An arginine in a surface loop of the bacterial N-acetyltransferase GCN5 offers a binder both a positive charge and an exposed backbone to hydrogen-bond with. Beside it lie helices that mix greasy and charged side chains. This patch is the target for a 90-residue minibinder.

Target sequence: MQIRKAQPQDCEAIVFGNCAMALETENKKLDKKRVTKGVKALLNDESKGFYIVAEENGEVIGQLMITYEWSDWRNGTFWWIQSVYIAKEHRRKGVYTRLYAYIREKCQEHNVCGIRLYVDKNNVNARQTYEKLGMEFSHYDFMEEDFVL

Starting binder: REEVFERALEKARERLGEDIEVLSASELDLDGGGDGDDDDDDGNEYVIYFKHDGIYYQLLFFYDEDDDEVVIFIFEQSEKSQKRLEKKFQ

Here is the predicted structure of the unmutated complex.
Amino acid sequence: MQIRKAQPQDCEAIVFGNCAMALETENKKLDKKRVTKGVKALLNDESKGFYIVAEENGEVIGQLMITYEWSDWRNGTFWWIQSVYIAKEHRRKGVYTRLYAYIREKCQEHNVCGIRLYVDKNNVNARQTYEKLGMEFSHYDFMEEDFVL
Amino acid sequence: REEVFERALEKARERLGEDIEVLSASELDLDGGGDGDDDDDDGNEYVIYFKHDGIYYQLLFFYDEDDDEVVIFIFEQSEKSQKRLEKKFQ
């Protein structure tokens, strides 16, 4: 198993992972054409973020995306973990742990002021897991007005 | 399992040196499958916080059953996290 930065040829696997994740966790069918354009846009523009993939035997078996948020208070960039997907048959084998560790190592090499992620309010297991990893709940609530979905 | 913890700590000593003070140990569920009636989802992923030469570290590890191997990752804690951990474990 190898953890690596995604390349353009990984686009189809990443599109599949995003669509599968949305269906499994949010019961949403994404527009595949729009998602494909979004994945390509990020693969071709490092200012938006990057994907990493877990590859085994030539197959992408796991993924996540990093996006950026500038913090003028910290003079640094938050890295947001997003679009996490592990292929069903490869779960419980440390795939996400390897992806997470890769990001943690990269944070030490860059001017990263913190790691952020979203956790479903009802997902007690994920909340406890990230707390054990040293993350804390923000005192802010998230507010949004969605113009697309 | 204690054997997995001891194997992880031995690997950490090989990388950093023998003087490691374990502060806490916990089981994790990073792969998110958690609520199973499945017997093999628990006790596979772990975190240890430890101190070495006055510096606090996070040891993230799991047991790879297929290869019978303990896979480890070691992260030195940031200056802010060092102070937080000092208060917590002092």
């Amino acid at each position: 198993m190898q953890i690596r930065k995604a390349q353009p040829q990984d686009c189809e696997a990443i599109v599949f992972g995003n669509c599968a994740m949305a269906l499994e966790t949010e019961n949403k069918k994404l527009d595949k054409k729009r998602v494909t354009k979004g994945v390509k846009a990020l693969l071709n523009d490092e200012s938006k973020g990057f994907y990493i993939v877990a590859e085994e035997n030539g197959e992408v078996i796991g993924q996540l995306m990093i996006t950026y948020e500038w913090s003028d208070w910290r003079n640094g960039t938050f890295w947001w973990i997003q679009s996490v997907y592990i292929a069903k048959e490869h779960r419980r084998k440390g795939v996400y742990t390897r992806l997470y560790a890769y990001i943690r190592e990269k944070c030490q090499e860059h001017n990263v002021c913190g790691i952020r992620l979203y956790v479903d309010k009802n997902n007690v297991n994920a909340r406890q897991t990230y707390e054990k990893l040293g993350m804390e709940f923000s005192h802010y609530d998230f507010m949004e007005e969605d113009f697309v979905l | 399992r204690e054997e997995v913890f001891e194997r992880a700590l031995e690997k950490a000593r090989e990388r950093l040196g023998e003087d490691i003070e374990v502060l806490s140990a916990s089981e994790l569920d990073l792969d998110g499958g958690g609520d199973g009636d499945d017997d093999d989802d628990d006790g596979n992923e772990y975190v240890i916080y430890f101190k070495h030469d006055g510096i606090y570290y996070q040891l993230l590890f799991f047991y790879d059953e297929d290869d019978d191997e303990v896979v480890i990752f070691i992260f030195e804690q940031s200056e802010k996290s060092q102070k937080r951990l000092e208060k917590k474990f002092q």

Every structure and binding effect here is computed, and none is measured. Each variant is made from the best design so far, the parent sequence, and compared with it. Substitutions are always in the binder, and residues numbered above 90 always belong to the target.

In the starting model, the binder's D29 forms a salt bridge with that arginine, the target's R92, while D31 hydrogen-bonds to the backbone around it. The binder's L30 sits among the target's Y96, T97, T129, Y130 and L133, and its strands lie across the target helix running from V95 to Q108.

We begin with F75Y, in the binder's fourth strand, where the phenylalanine rests against the target's A101, R104 and E105. Against the target, this variant is predicted to perform worse than the parent sequence. The tyrosine keeps R104 and hydrogen-bonds to the backbone of A101, but loses E105. A polar group may be a poor trade for nonpolar contact here.

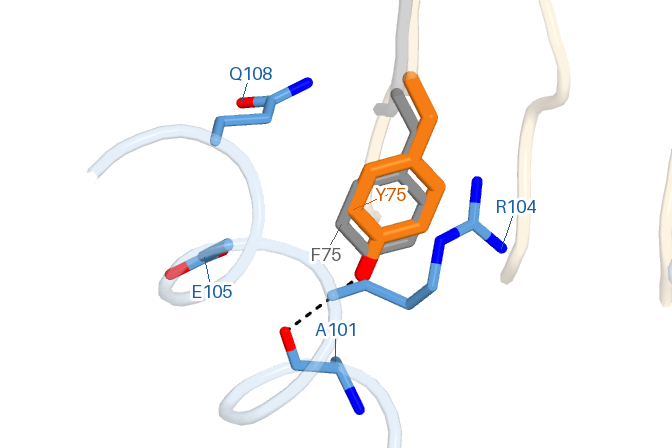
F75Y near the target's A101, R104, E105 and Q108, with the old side chain in gray, the new one in orange and target residues in blue. The close-ups each come from a single predicted structure, whose polar contacts are dashed; the text counts only contacts that most of the models share.

F62M comes paired with R84V. The binder's F62, in the third strand, covers the target's G94, T97 and R98, while its R84, in the third helix, only grazes G134 and E136. My guess, from the model, is that the pair leaves binding unchanged. Methionine reaches the same residues as the ring, and valine makes no lasting contact. A long, flexible nonpolar chain can apparently stand in at 62.

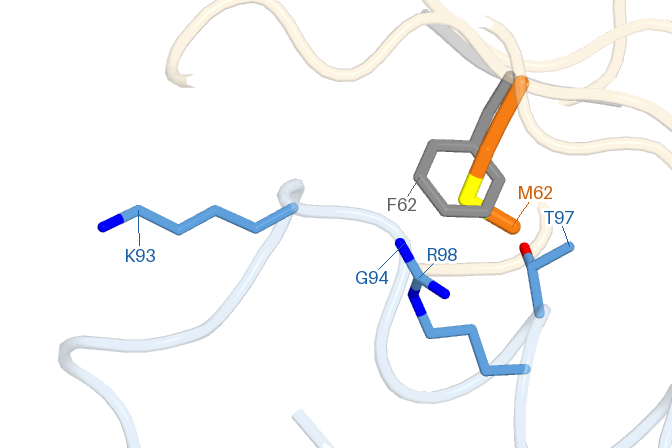
F62M beside the target's K93, G94, T97 and R98.

V71I and F75H both alter the fourth strand, where V71 touches the target's R98 and F75 meets A101, R104 and E105. The predicted binding verdict is much worsened. Isoleucine still touches R98, while histidine keeps A101 and R104 but not E105. The smaller, more polar ring is a plausible cause, though the two substitutions cannot be separated.

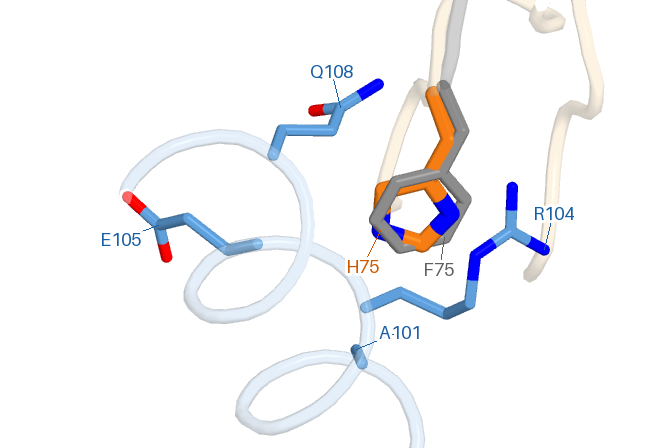
F75H beside the target's A101, R104, E105 and Q108.

Next, G32E changes a second-helix glycine with no stable target contact, and F75K replaces the same ring over A101, R104 and E105. With both in place, binding is expected to fall far below that of the parent sequence. The glutamate merely brushes the target's R91, and the lysine puts a positive charge next to R104. Repulsion probably contributes, although G32E may share the blame.

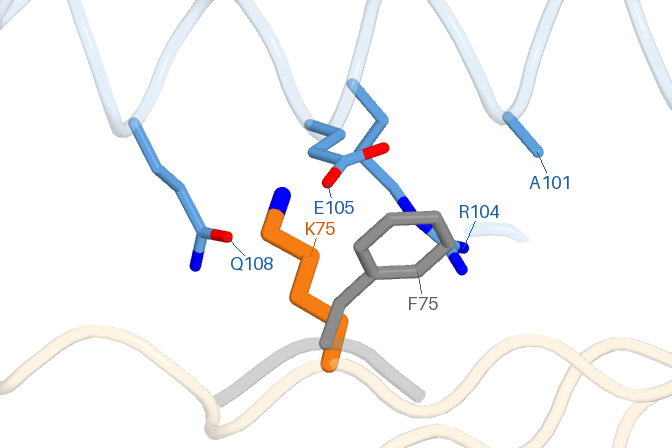
F75K beside the target's A101, R104, E105 and Q108.

G33A adds a methyl group in the second helix, where the glycine hardly reaches the target's R92. Per the model, binding moves upward. The alanine nestles against A126 and Y130, and the binder's D31 gains a hydrogen bond to the backbone of V95. The methyl likely fills a small hollow, and alanine also favors a helix more than glycine does. This variant becomes the parent sequence.

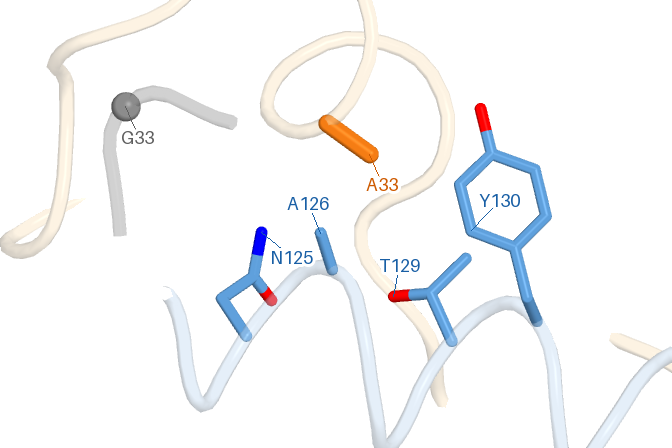
G33A near the target's N125, A126, T129 and Y130, with the old binder laid onto the new pose.

L30M swaps the second-helix leucine now surrounded by the target's Y96, T97, Y100, T129, Y130 and L133. The variant is predicted to perform on par with the parent sequence. Methionine lets go of T129 and Y130 but holds the rest, which suggests the pocket tolerates a flexible chain of similar size. The leucine stays.

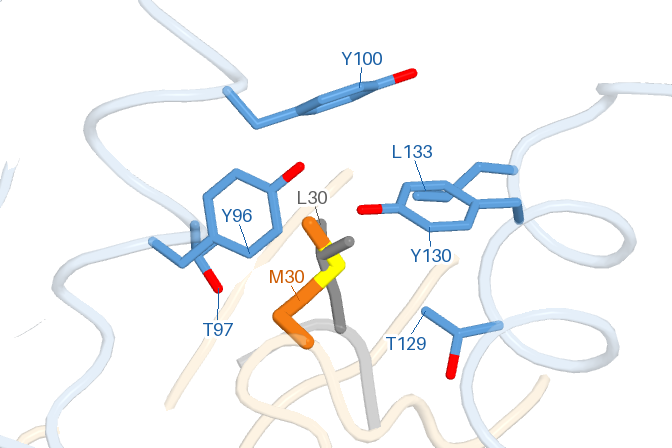
L30M among the target's Y96, T97, Y100, T129, Y130 and L133.

D29T changes the loop residue just before it, an aspartate that leans on the target's N125 and shares a backbone hydrogen bond with it. My reading of the model is that this weakens binding. Threonine makes a backbone bond with T129 instead, and the binder's D31 loses its bonds to K93 and G94. Branching close to the backbone may suit this loop poorly.

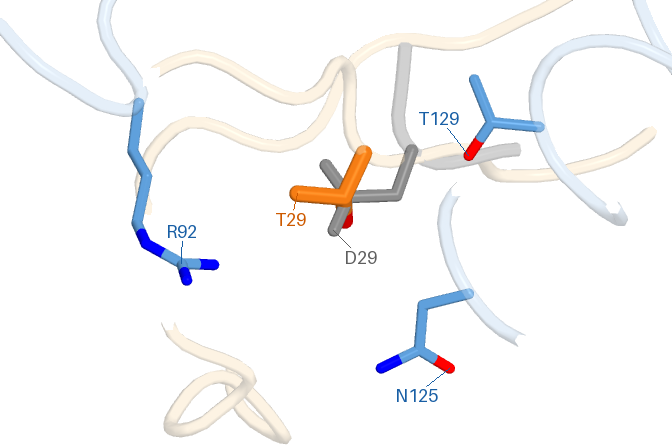
D29T near the target's R92, N125 and T129.

D39N removes a charge from a binder loop that only skims the target's R92. The computed verdict on binding is steady. The asparagine has no lasting target contact, so the position seems peripheral, and the parent sequence stands.

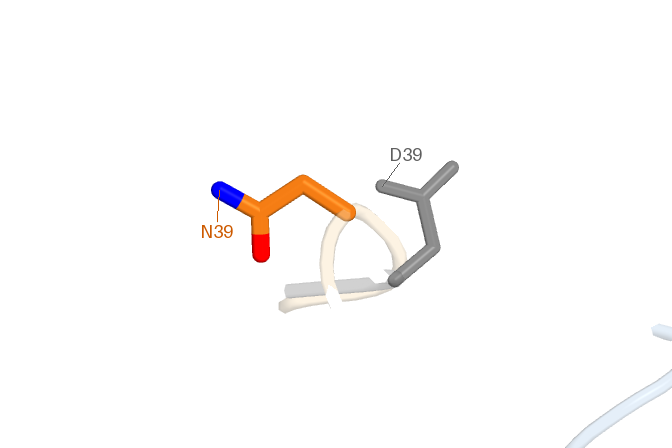
D39N, with no target residue close enough to be drawn.

D35Y and N44D arrive together. The binder's D35, in the second helix, lies against the target's I86 and R91, while N44, in a loop, now has no stable contact. For this variant, binding is expected to increase. Tyrosine keeps both neighbors and adds a hydrogen bond to the backbone of R92, which the new aspartate just grazes. A ring plausibly covers I86 better, and a negative charge may suit the nearby arginine, but neither can take sole credit. Both join the parent sequence.

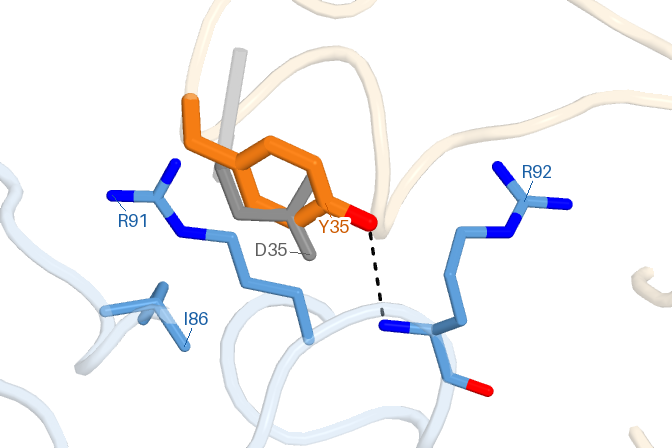
D35Y beside the target's I86, R91 and R92.

D29N is combined with G34V. In this parent, D29 has a salt bridge to the target's R92 and a backbone bond with N125, and G34, in the second helix, lightly touches the target's V84 and Y96. Modelled binding moves neither up nor down. Asparagine gives up both interactions, while valine settles against those two nonpolar residues. A loss and a gain may cancel, or neither may matter much. The pair is not kept.

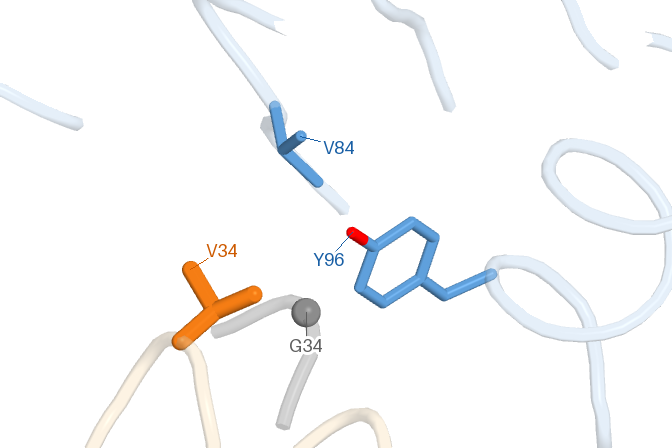
G34V beside the target's V84 and Y96.

D37E and E45S alter two acidic residues. The loop residue D37 pairs with the target's R92 and has a backbone bond with N125, while E45, in the second strand, rests on T97 and hydrogen-bonds to it. This variant is predicted to perform worse than the parent sequence. The glutamate at 37 makes no stable contact, and serine keeps the bond to T97 without the packing. From this variant alone, either loss could be responsible.

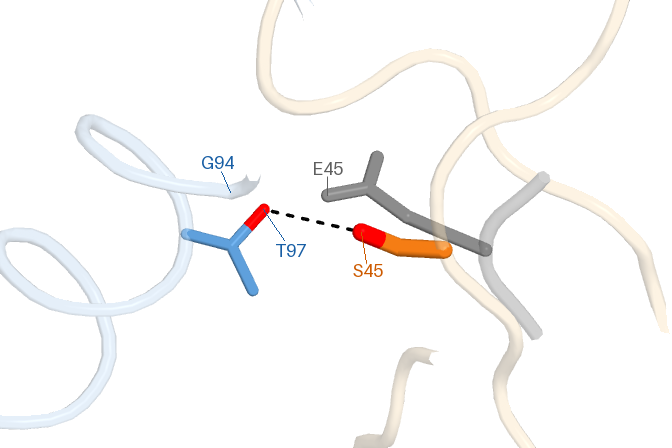
E45S near the target's G94 and T97.

F62L returns to the ring covering the target's G94, T97 and R98. Going by the prediction, it weakens binding. Leucine retains only T97. Since methionine kept the whole patch, reach probably matters more here than aromatic character.

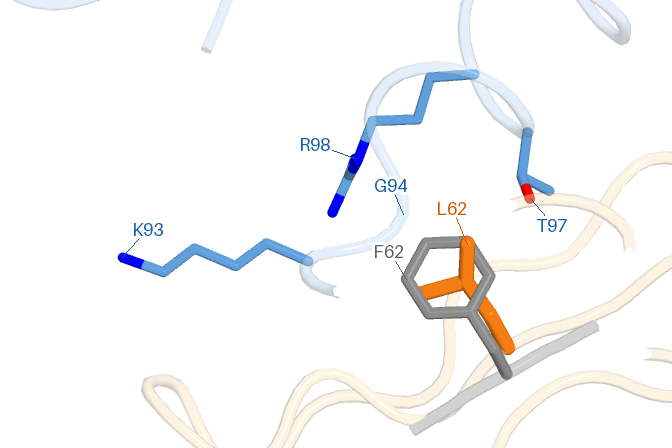
F62L beside the target's K93, G94, T97 and R98.

L30F enlarges the leucine in the pocket of Y96, T97, Y100, T129, Y130 and L133, and D40P changes a loop residue with no stable contact. The modelled binding verdict is worsened. Phenylalanine touches the same pocket residues and proline brushes N125, while the binder's D31 loses bonds to K93, G94 and T97. The ring may crowd the pocket, or the proline may distort the loop.

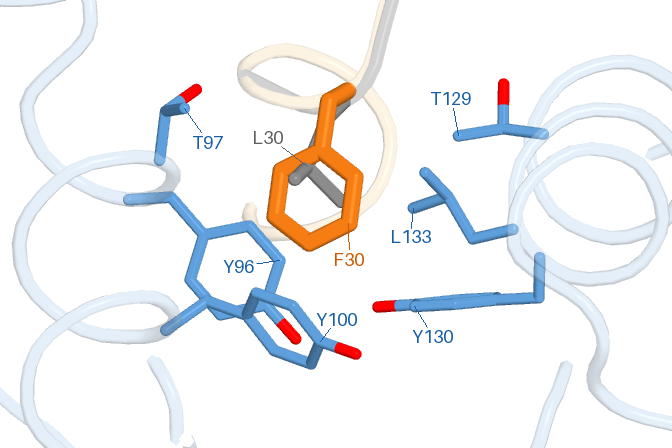
L30F among the target's Y96, T97, Y100, T129, Y130 and L133.

F62S puts a small polar side chain in place of the ring over G94, T97 and R98. Binding is expected to decrease sharply relative to the parent sequence. Serine scarcely reaches G94 and leaves the rest uncovered. Across methionine, leucine and serine, the predictions decline as coverage of this patch shrinks.

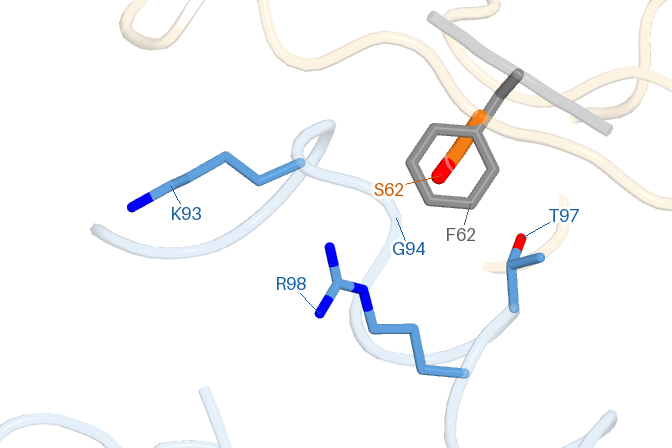
F62S beside the target's K93, G94, T97 and R98.

D37E now appears alone, lengthening the aspartate that engages the target's R92 and N125. Per the model, binding holds level. This time glutamate keeps both the salt bridge and the backbone bond, so either acid seems to serve. That points to E45S, alone or in combination, as the likelier cause of the earlier decline. The parent sequence keeps D37.

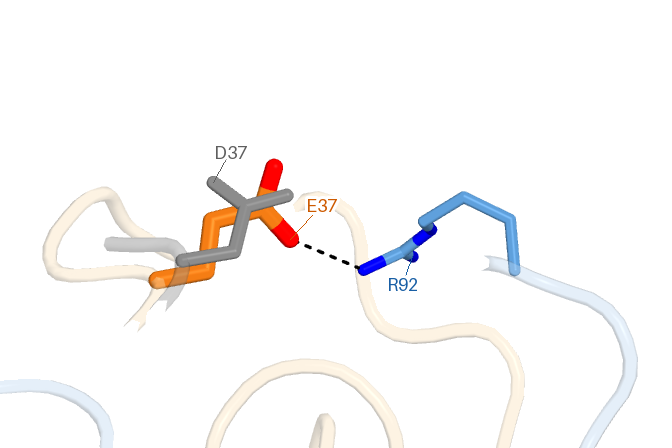
D37E beside the target's R92.

Y35F and F75S each change a binder ring. Y35 lies against the target's I86 and R91 and hydrogen-bonds to the backbone of R92, while F75 covers A101 and R104. The variant is predicted to perform worse than the parent sequence. Phenylalanine at 35 touches R91 and R92 but loses the hydrogen bond and I86, and serine only skims R104 and Q108. Both losses could contribute.

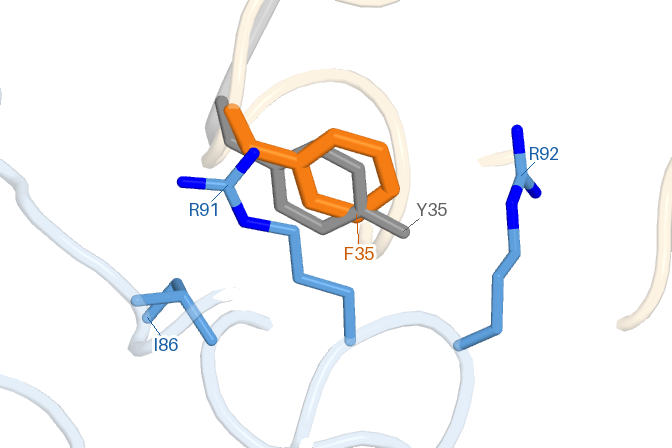
Y35F beside the target's I86, R91 and R92.

D39H changes a loop residue now clear of the target, and F73L shrinks a fourth-strand ring that spans the target's R98 and A101. My guess, following the model, is that the pair greatly weakens binding. Histidine comes to rest against R92, leucine keeps only A101, and the binder's V71 also loses R98. Uncovering R98 is the likelier cause, since position 39 tolerated asparagine, but histidine there is not tested alone.

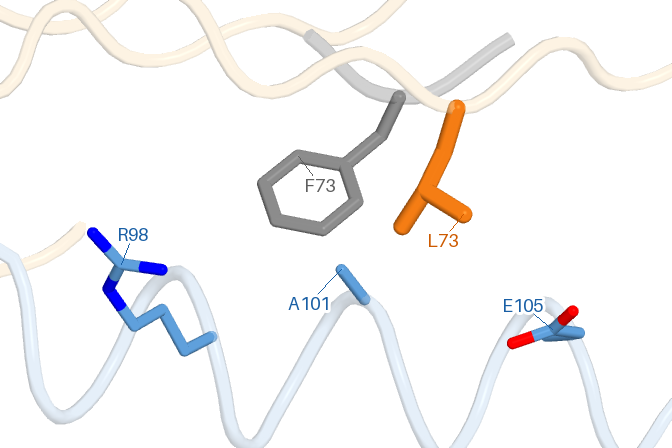
F73L beside the target's R98, A101 and E105.

The best design overall carries G33A, D35Y and N44D. It is predicted to bind far better than the starting binder, and its modelled interface is a confident one.

Final binder: REEVFERALEKARERLGEDIEVLSASELDLDGAGYGDDDDDDGDEYVIYFKHDGIYYQLLFFYDEDDDEVVIFIFEQSEKSQKRLEKKFQ

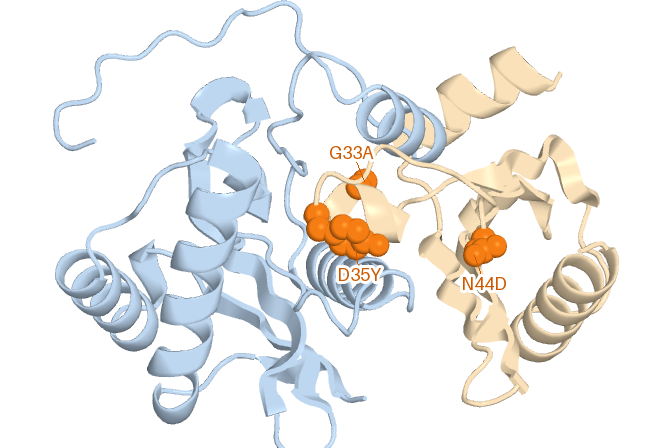
The final complex, with the target in pale blue, the binder in pale orange and side chains that differ from the start as orange spheres.

So what does this target want? Along its helix from V95 to Q108, the predictions favor broad nonpolar side chains, with phenylalanine at binder positions 62, 73 and 75. Methionine appears acceptable at 62, but leucine and serine fall short. Every variant that replaces F73 or F75 fares worse, though only F75Y is tested alone, and a positive charge beside the target's R104 looks best avoided.

In the pocket lined by the target's Y96, Y130 and L133, the predictions favor leucine or methionine at binder position 30, with doubt over anything bulkier. They favor alanine over glycine at 33, against A126 and Y130, and a glutamate at 45 that both bonds to and covers T97.

Around the target's R92, the favored arrangement is acidic and rich in hydrogen bonds. The binder's D31 grips the loop backbone, D29 and an acid at 37 pair with the arginine, and Y35, gained together with D44, covers I86 and R91. Threonine at 29 is disfavored, while trimming peripheral side chains or charges, as at binder positions 39 and 84, is predicted to offer little.